The target is a ricin B lectin domain-containing protein from Streptomyces.

Target sequence: MLIRFATTGGSYVDVTGSGEHSDKNRWNCHGCGDASRSPEQSYLFRIRPDANDHAAACRAIPLT

Starting antibody Fv, with heavy (HC) and light (LC) chains each numbered sequentially: VH: QVELVQSGAEVKKPGESLKISCKGSGYTSTDYYIGWVRQAPGKGLEWMGEILLRSGNTEYSPSFQGQVTISADKSISTAYLQWSSLKASDTAMYYCARAGISSTDFDYWGQGTLVTVSS VL: DIALTQPASVSGSPGQSITISCTGTSSDIGALDDVSWYQQHPGKAPKLMIYEVTKRPSGVSNRFSGSKSGNTASLTISGLQAEDEADYYCSSVDLLEESIVFGGGTKLTVL

The two are predicted to dock like this:
Amino acid sequence: MLIRFATTGGSYVDVTGSGEHSDKNRWNCHGCGDASRSPEQSYLFRIRPDANDHAAACRAIPLT
Amino acid sequence: QVELVQSGAEVKKPGESLKISCKGSGYTSTDYYIGWVRQAPGKGLEWMGEILLRSGNTEYSPSFQGQVTISADKSISTAYLQWSSLKASDTAMYYCARAGISSTDFDYWGQGTLVTVSS
Amino acid sequence: DIALTQPASVSGSPGQSITISCTGTSSDIGALDDVSWYQQHPGKAPKLMIYEVTKRPSGVSNRFSGSKSGNTASLTISGLQAEDEADYYCSSVDLLEESIVFGGGTKLTVL
């Protein structure tokens, strides 16, 4: 795990992958189940801002 | 059938503003980056920057940072490239292109928008 | 800062094979397998020929192949045909600049 953002809803978006020298990074939201896609993996300079913006807008908390 | 349709050719004078557009169809536009590529007459391709339509997040080439604005209206699947004050050196063909799986794999390109800036 | 280096021109005869080089650095070509090649005929938009160093999009002839060694990527066109006469560009991500870069382009002439 590279970065964890807190979501507005009190859950997390996790950024995982090989780091700043790789295009094998992704994000997953534990609140709503959304994730990076098209591409599913990319450079951290793309994934990090996208994950941050999702976390700022995500109000979902998983049930169970 | 993925398609990118750009706005028509422009003839402008130095100092004027301009906003050109790139509308995508045949795919879920909010899932993709749209890149802008400049080609000056008789010259090569230059990546200017990109935008993710879902978020509006942008990246700019260092050469174009502060020189242009990239924006989008995701409700109509459209990306924009904008100048506040055109220069004669902005005369070029401008392409938009969809980034595919690998980020440099622009698999679909617009037809281009020719911008001519002359006094 | 420096874009990818390509020869300004290459030439070949119909039926021959030619190779176009694209040299970068350890922060772009040498770091990643995110190298693409584009064909551009006069007055037309570029067309993606190769992505991820070696992969061809659907509809692209297997006469086009890509490879990479160290900081240099290569496009090879076998069985050269008149319609292959065009400009060819490589591209890669530059991790230091956090940007996408193109090579300067190569004019292929079929003699």

All structures and effects on binding here are computed from predicted interfaces, not measured.

## Round 1: LC E98Y

LC E98Y decreases predicted affinity. The original glutamate, in CDR-L3, rests against target F45. Tyrosine might seem a natural partner for that ring, but the variant cannot be placed on the target with confidence, so there are no reliable new contacts to explain the loss. The starting design remains the template, the best design so far and the one that receives the next change.

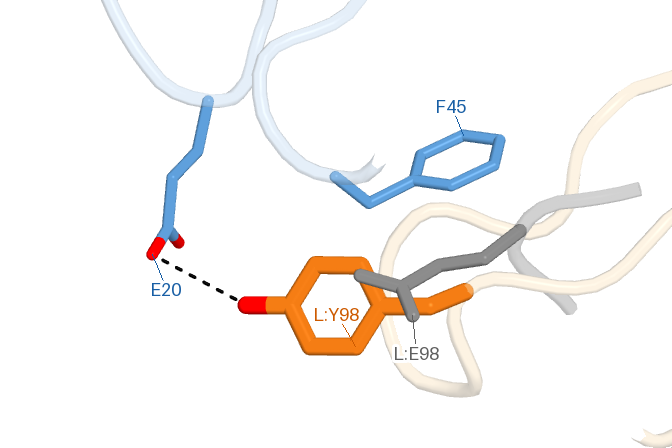
LC E98Y near target E20 and F45, with the old side chain in gray, the new one in orange and target residues in blue. Here and below, any dashes link polar atoms that lie close in one sampled model; the text goes by what most predictions agree on, which may be fewer bonds.

## Round 2: HC N57T

With HC N57T, the modelled interface improves. The asparagine in CDR-H2 lies against target P49 and hydrogen-bonds to its backbone and to target D53. Threonine gives up the backbone bond, but sits against both P49 and target D50 and hydrogen-bonds to D50 and D53. Its compact shape and hydroxyl probably suit this acidic stretch of helix.

Elsewhere, HC S55 gains a hydrogen bond to target D50 and LC E98 a salt bridge to target R48, while HC S103 loses contact with target Y43. HC T57 joins the template.

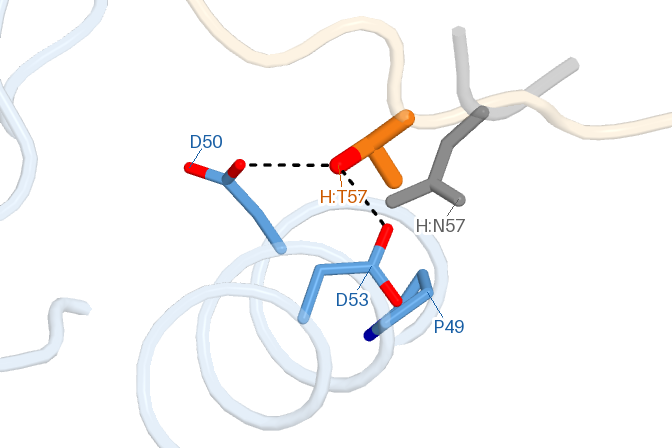
HC N57T beside target P49, D50 and D53.

## Round 3: HC S55N

HC S55N gives a poorer predicted binder. Serine and asparagine both hydrogen-bond to target D50 from this CDR-H2 position, so the contacts do not explain the difference. The larger polar side chain finds no additional partner, and the template keeps its serine.

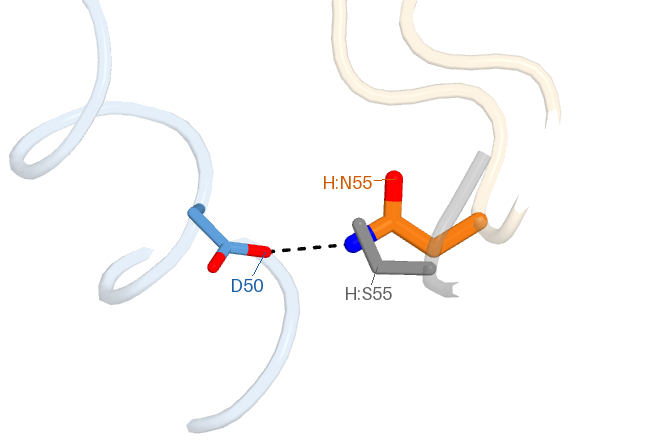
HC S55N next to target D50.

## Round 4: HC S55I

Predicted affinity increases greatly with HC S55I. In place of serine's hydrogen bond to target D50, isoleucine nestles against target W27, D50 and D53. Covering the tryptophan and the neighboring helix with a hydrophobic side chain appears to be worth more than the bond that serine or asparagine offers, perhaps because water can supply such a bond just as well.

CDR-H1 also engages differently. HC D31 shifts its packing from target S38 to R37, HC Y32 takes up S38, and HC Y33 gains a hydrogen bond to target D50. The salt bridges from HC R54 to target D50 and from LC E98 to target R48 are lost. HC I55 is carried forward alongside T57.

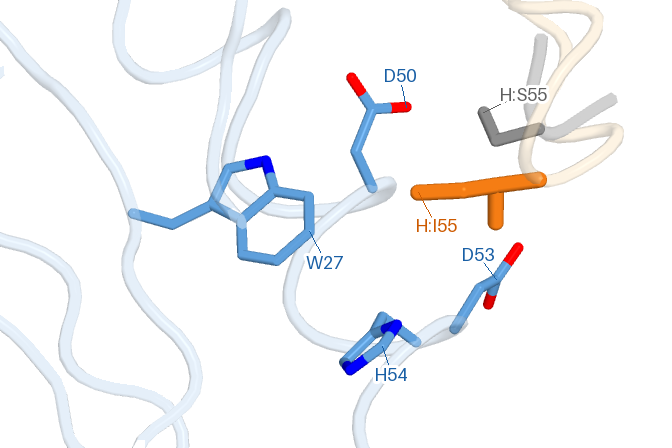
HC S55I among target W27, D50, D53 and H54.

## Round 5: HC T57R

HC T57R scores far below the template. Threonine fits against target P49 and D50 and hydrogen-bonds to D50 and D53, whereas the arginine variant has no dependable docked structure. A positive charge looks attractive beside aspartates, but a site that accepts asparagine and prefers threonine may lack room for so long a side chain. Threonine stays.

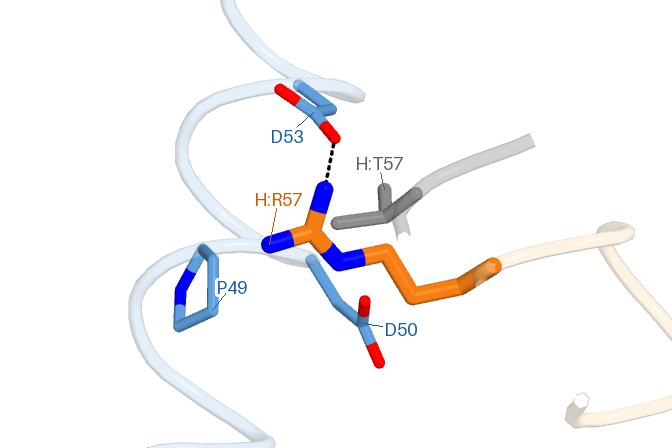
HC T57R with target P49, D50 and D53.

## Round 6: LC S99D

LC S99D is predicted to be harmless, though it brings no gain. Serine at this CDR-L3 position only grazes target F45, and aspartate does the same. The position seems too peripheral for the added charge to matter, and the template is unchanged.

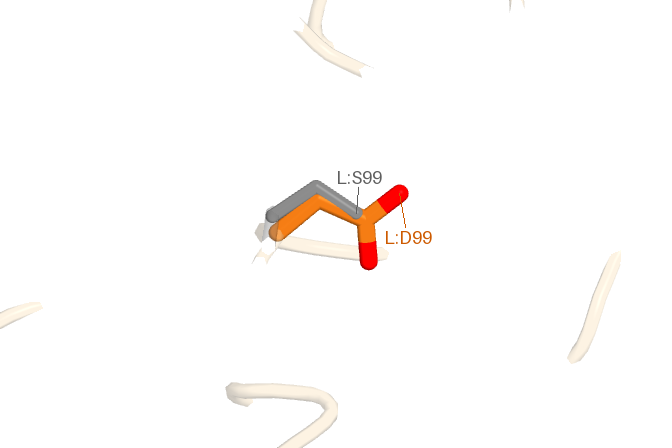
LC S99D, with no target residue close enough to be drawn.

## Round 7: HC R54E

The modelled interface deteriorates with HC R54E. This CDR-H2 arginine forms a salt bridge with target D34, hydrogen-bonds to the backbone of target A35 and lies against target R37 despite their shared positive charge. Glutamate loses these contacts and puts a negative charge near D34. Reversing the charge thus appears to exchange one repulsion for another while sacrificing the favorable interactions. Arginine is retained.

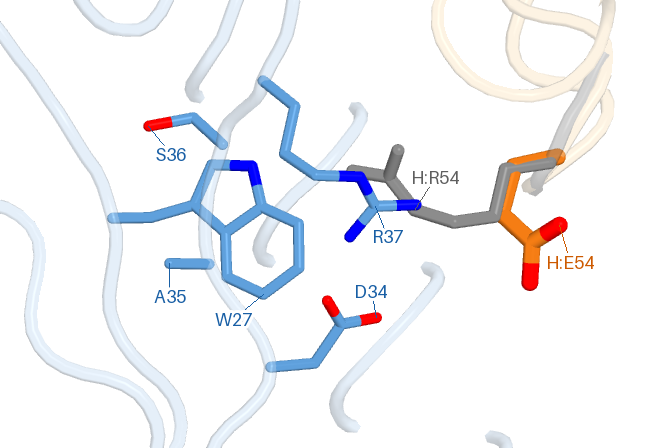
HC R54E near target W27, D34, A35, S36 and R37.

## Round 8: LC L32V

LC L32V leaves predicted affinity about the same. Leucine in CDR-L1 reaches target S22, D23 and Y43, while the shorter valine keeps only Y43. The contact between HC S103 and target Y43, which comes and goes between models, also drops out. These lost contacts seem to contribute little. With nothing gained, the template keeps leucine.

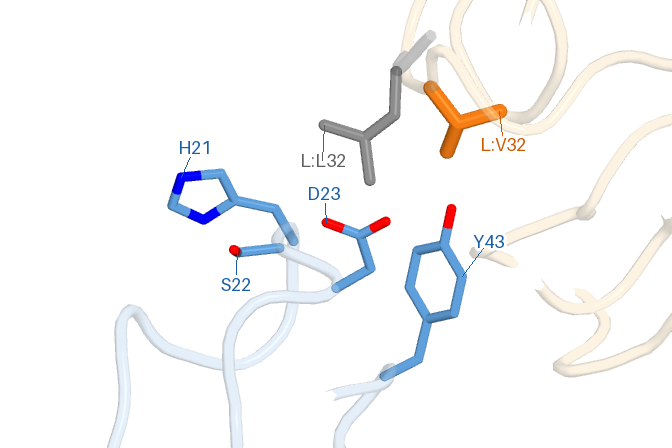
LC L32V beside target H21, S22, D23 and Y43.

## Round 9: HC Y33R

HC Y33R is predicted to be very harmful. The CDR-H1 tyrosine lies against target P39, R46 and D50 and hydrogen-bonds to D50. With arginine, no trustworthy binding arrangement emerges. Arginine could in principle pair with the aspartate, but it lacks tyrosine's ring and would bring positive charge toward target R46, and either could contribute to the loss. The change is discarded.

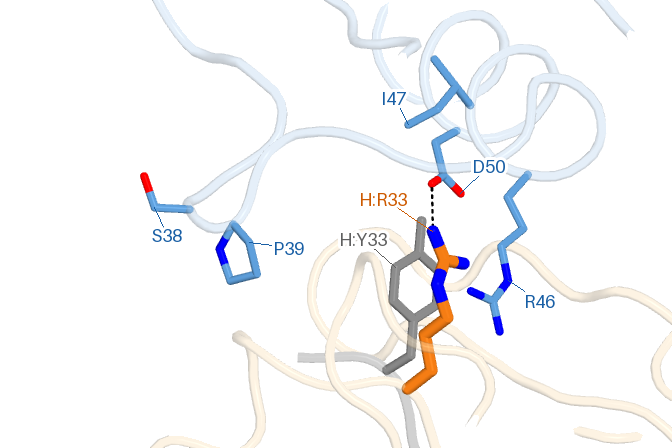
HC Y33R among target S38, P39, R46, I47 and D50.

## Round 10: HC I101V

HC I101V scores about level with the template. Both isoleucine and valine make only glancing contact with target P39 from CDR-H3, so trimming away a carbon probably uncovers little of the target. Isoleucine remains in place.

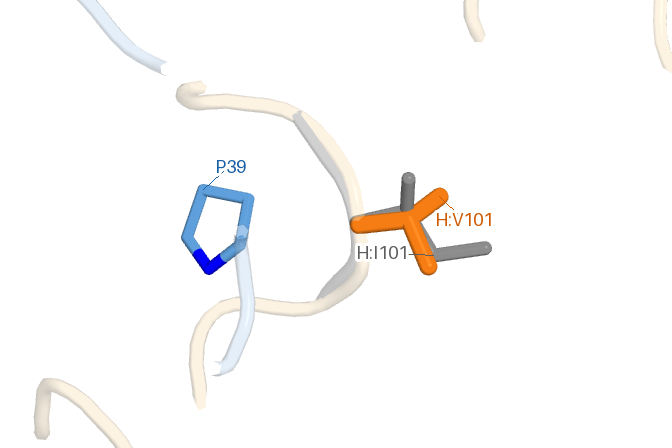
HC I101V near target P39.

## Round 11: HC E59F

HC E59F makes a much poorer predicted binder. Glutamate in CDR-H2 just brushes target F45 and P49, while phenylalanine presses against target F45 and R46. Locally that looks like a gain, and HC R54 also recovers its salt bridge to target D50.

In CDR-H1, however, HC D31 loses its packing against target R37, HC Y32 leaves target S38, and HC Y33 loses its hydrogen bond to target D50. The bulky ring may gain its own contacts by shifting the rest of the antibody. The template is unchanged.

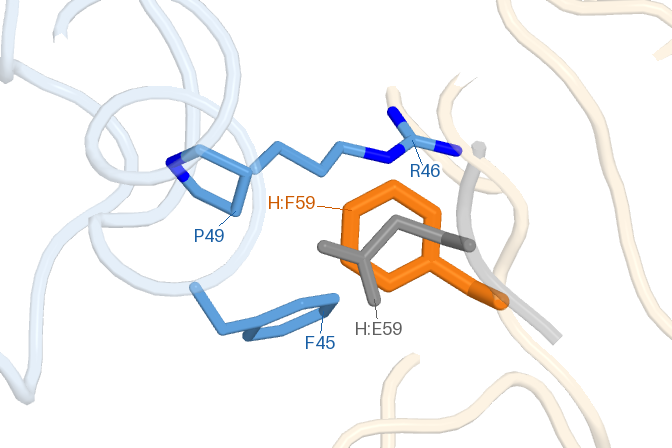
HC E59F beside target F45, R46 and P49.

## Round 12: HC S102Y

Predicted affinity decreases sharply with HC S102Y. The CDR-H3 serine scarcely reaches target R46, and the tyrosine variant has no reliable placement on the target. Crowding is a plausible cause, since a residue that makes little contact does not necessarily have room to grow. Serine is kept.

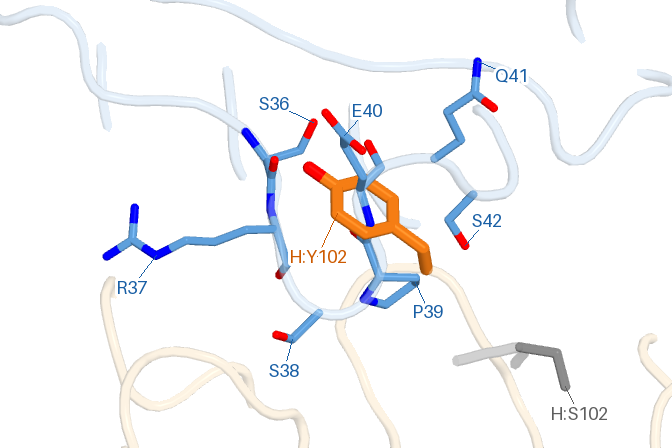
HC S102Y laid onto the template's pose, with target residues S36 through S42.

## Round 13: HC Y33A

HC Y33A scores far below the template. Alanine removes both the ring that meets target P39, R46 and D50 and the hydroxyl available to D50, and the predicted complex becomes uncertain. Because alanine adds neither bulk nor charge, the result suggests that losing the tyrosine is costly in itself, whatever else arginine does in round 9. The change is not kept.

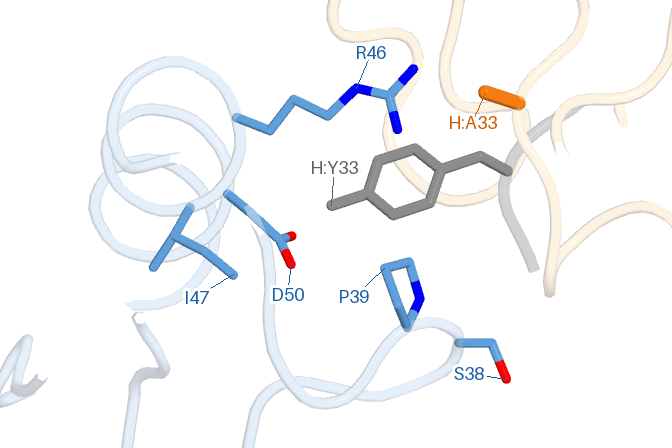
HC Y33A with target S38, P39, R46, I47 and D50.

## Round 14: HC Y33F

With HC Y33F, the modelled interface deteriorates severely. Phenylalanine retains a ring that could cover target P39 and R46, yet this variant also fails to dock convincingly. Only the hydroxyl is missing, which points to the hydrogen bond with target D50 as an important part of tyrosine's role in this template. Together, the replacements suggest that the site needs a hydroxyl held in position by the ring. Tyrosine stays.

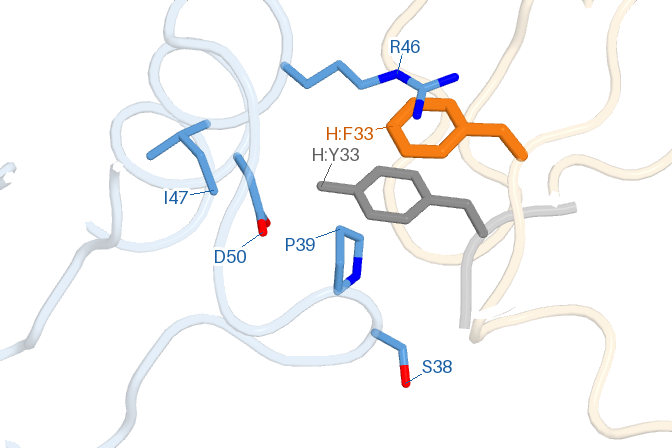
HC Y33F near target S38, P39, R46, I47 and D50.

## Round 15: LC V93P

LC V93P is predicted to be harmful. Valine in CDR-L3 spans target Y43 and F45, whereas proline touches only Y43. Lost hydrophobic contact with F45 is a likely cause, although proline's restricted backbone could also disturb the loop. The template retains valine.

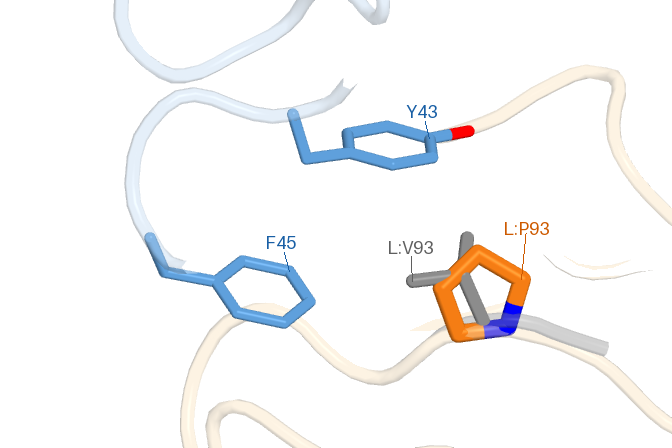
LC V93P beside target Y43 and F45.

## Round 16: HC E59L

HC E59L yields a better predicted binder. Where glutamate only skims target F45 and P49, leucine settles against F45, with no contacts lost elsewhere. Phenylalanine reaches the same ring in round 11, but with losses in CDR-H1. The comparison suggests that this position rewards a hydrophobic side chain as long as it is small or flexible enough to leave the rest of the interface undisturbed. HC L59 enters the template with I55 and T57.

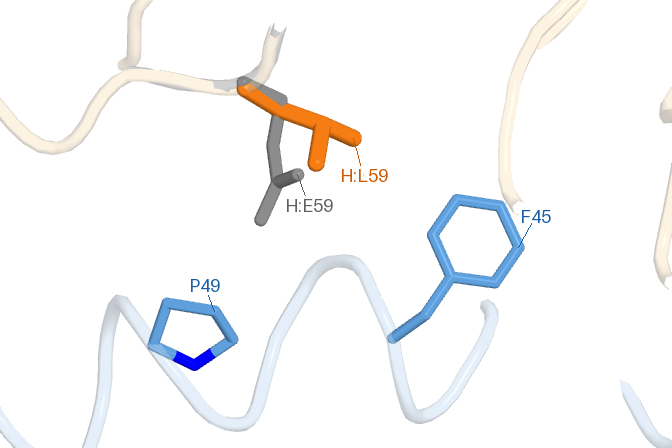
HC E59L next to target F45 and P49.

## Round 17: HC I55S

HC I55S, a return to the starting residue, decreases predicted affinity. Isoleucine's packing against target W27, D50 and D53 shrinks to a faint contact with D50. HC R54 regains its salt bridge to D50 and HC L59 reaches target R46, but HC D31, Y32 and Y33 lose their packing against target R37, S38 and P39, respectively.

This reverses much of round 4 and supports the idea that isoleucine helps both directly and through the way CDR-H1 sits. It remains in the template.

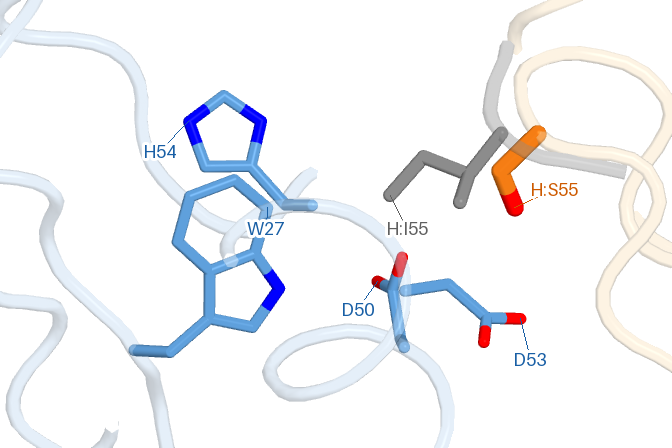
HC I55S among target W27, D50, D53 and H54.

## Round 18: HC T104V

HC T104V is a far poorer predicted binder than the template. The CDR-H3 threonine has no consistent contact with the target, while valine meets target Y43. HC L59 also gains contact with target R46, and HC I101 gains a backbone hydrogen bond to target S42.

Against these gains, HC Y32 loses target S38, and HC Y33 loses its packing against target P39 and D50. Swapping a hydroxyl for a methyl may alter CDR-H3 enough to unseat CDR-H1, whose contacts appear to matter more. Threonine is kept.

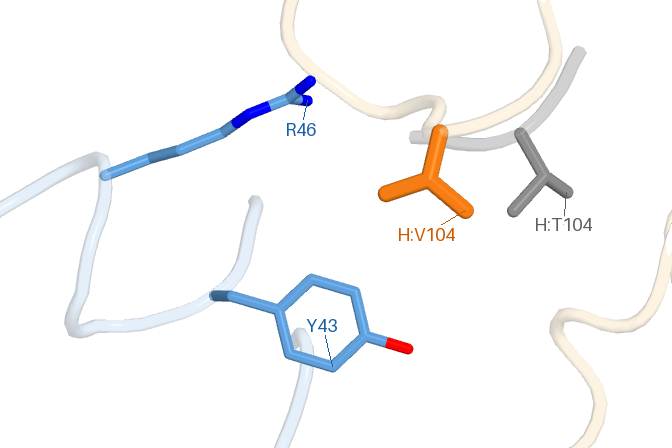
HC T104V near target Y43 and R46.

## The resulting design

The best design carries HC S55I, N57T and E59L, all in CDR-H2. It scores far above the starting design, and its interface is predicted with confidence.

Final sequence: VH: QVELVQSGAEVKKPGESLKISCKGSGYTSTDYYIGWVRQAPGKGLEWMGEILLRIGTTLYSPSFQGQVTISADKSISTAYLQWSSLKASDTAMYYCARAGISSTDFDYWGQGTLVTVSS VL: DIALTQPASVSGSPGQSITISCTGTSSDIGALDDVSWYQQHPGKAPKLMIYEVTKRPSGVSNRFSGSKSGNTASLTISGLQAEDEADYYCSSVDLLEESIVFGGGTKLTVL

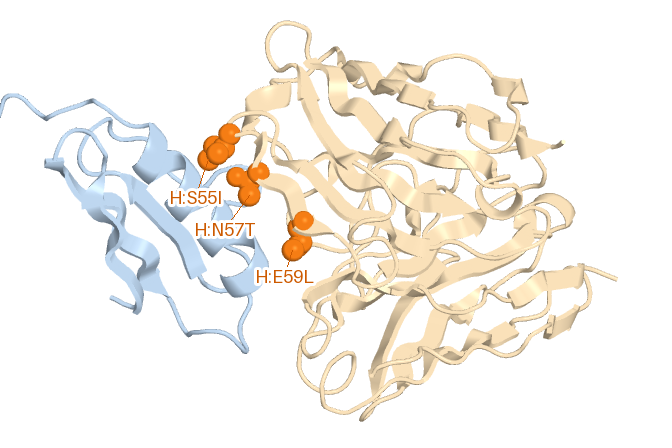
The whole final complex, with the target in pale blue, the binder in pale orange and side chains that differ from the start as orange spheres.

## What this target wants

The predictions favor a close fit to the target's helical surface from F45 to D53. HC 33 needs tyrosine, with its ring against target P39 and R46 and a hydrogen bond to D50. HC 55 does best with hydrophobic isoleucine reaching target W27, HC 57 with compact, polar threonine beside target D50 and D53, and HC 59 with medium-sized leucine against target F45.

Around this core, the models favor arginine at HC 54 near target D34, and valine at LC 93 across target Y43 and F45. HC E50 forms a salt bridge with target R46, HC D31 forms one with target R37, and LC D34 hydrogen-bonds to target Y43, though none of these binder residues is tested by a change. LC 32, LC 99 and HC 101 tolerate the modest changes tried.

The predictions argue against replacing HC Y33 or reversing the charge at HC 54. They also disfavor arginine at HC 57, aromatic rings at HC 59, HC 102 and LC 98, proline at LC 93 and valine at HC 104. In these models, added hydrophobic contact pays off when CDR-H1 keeps its hold on target R37 to P39 and D50.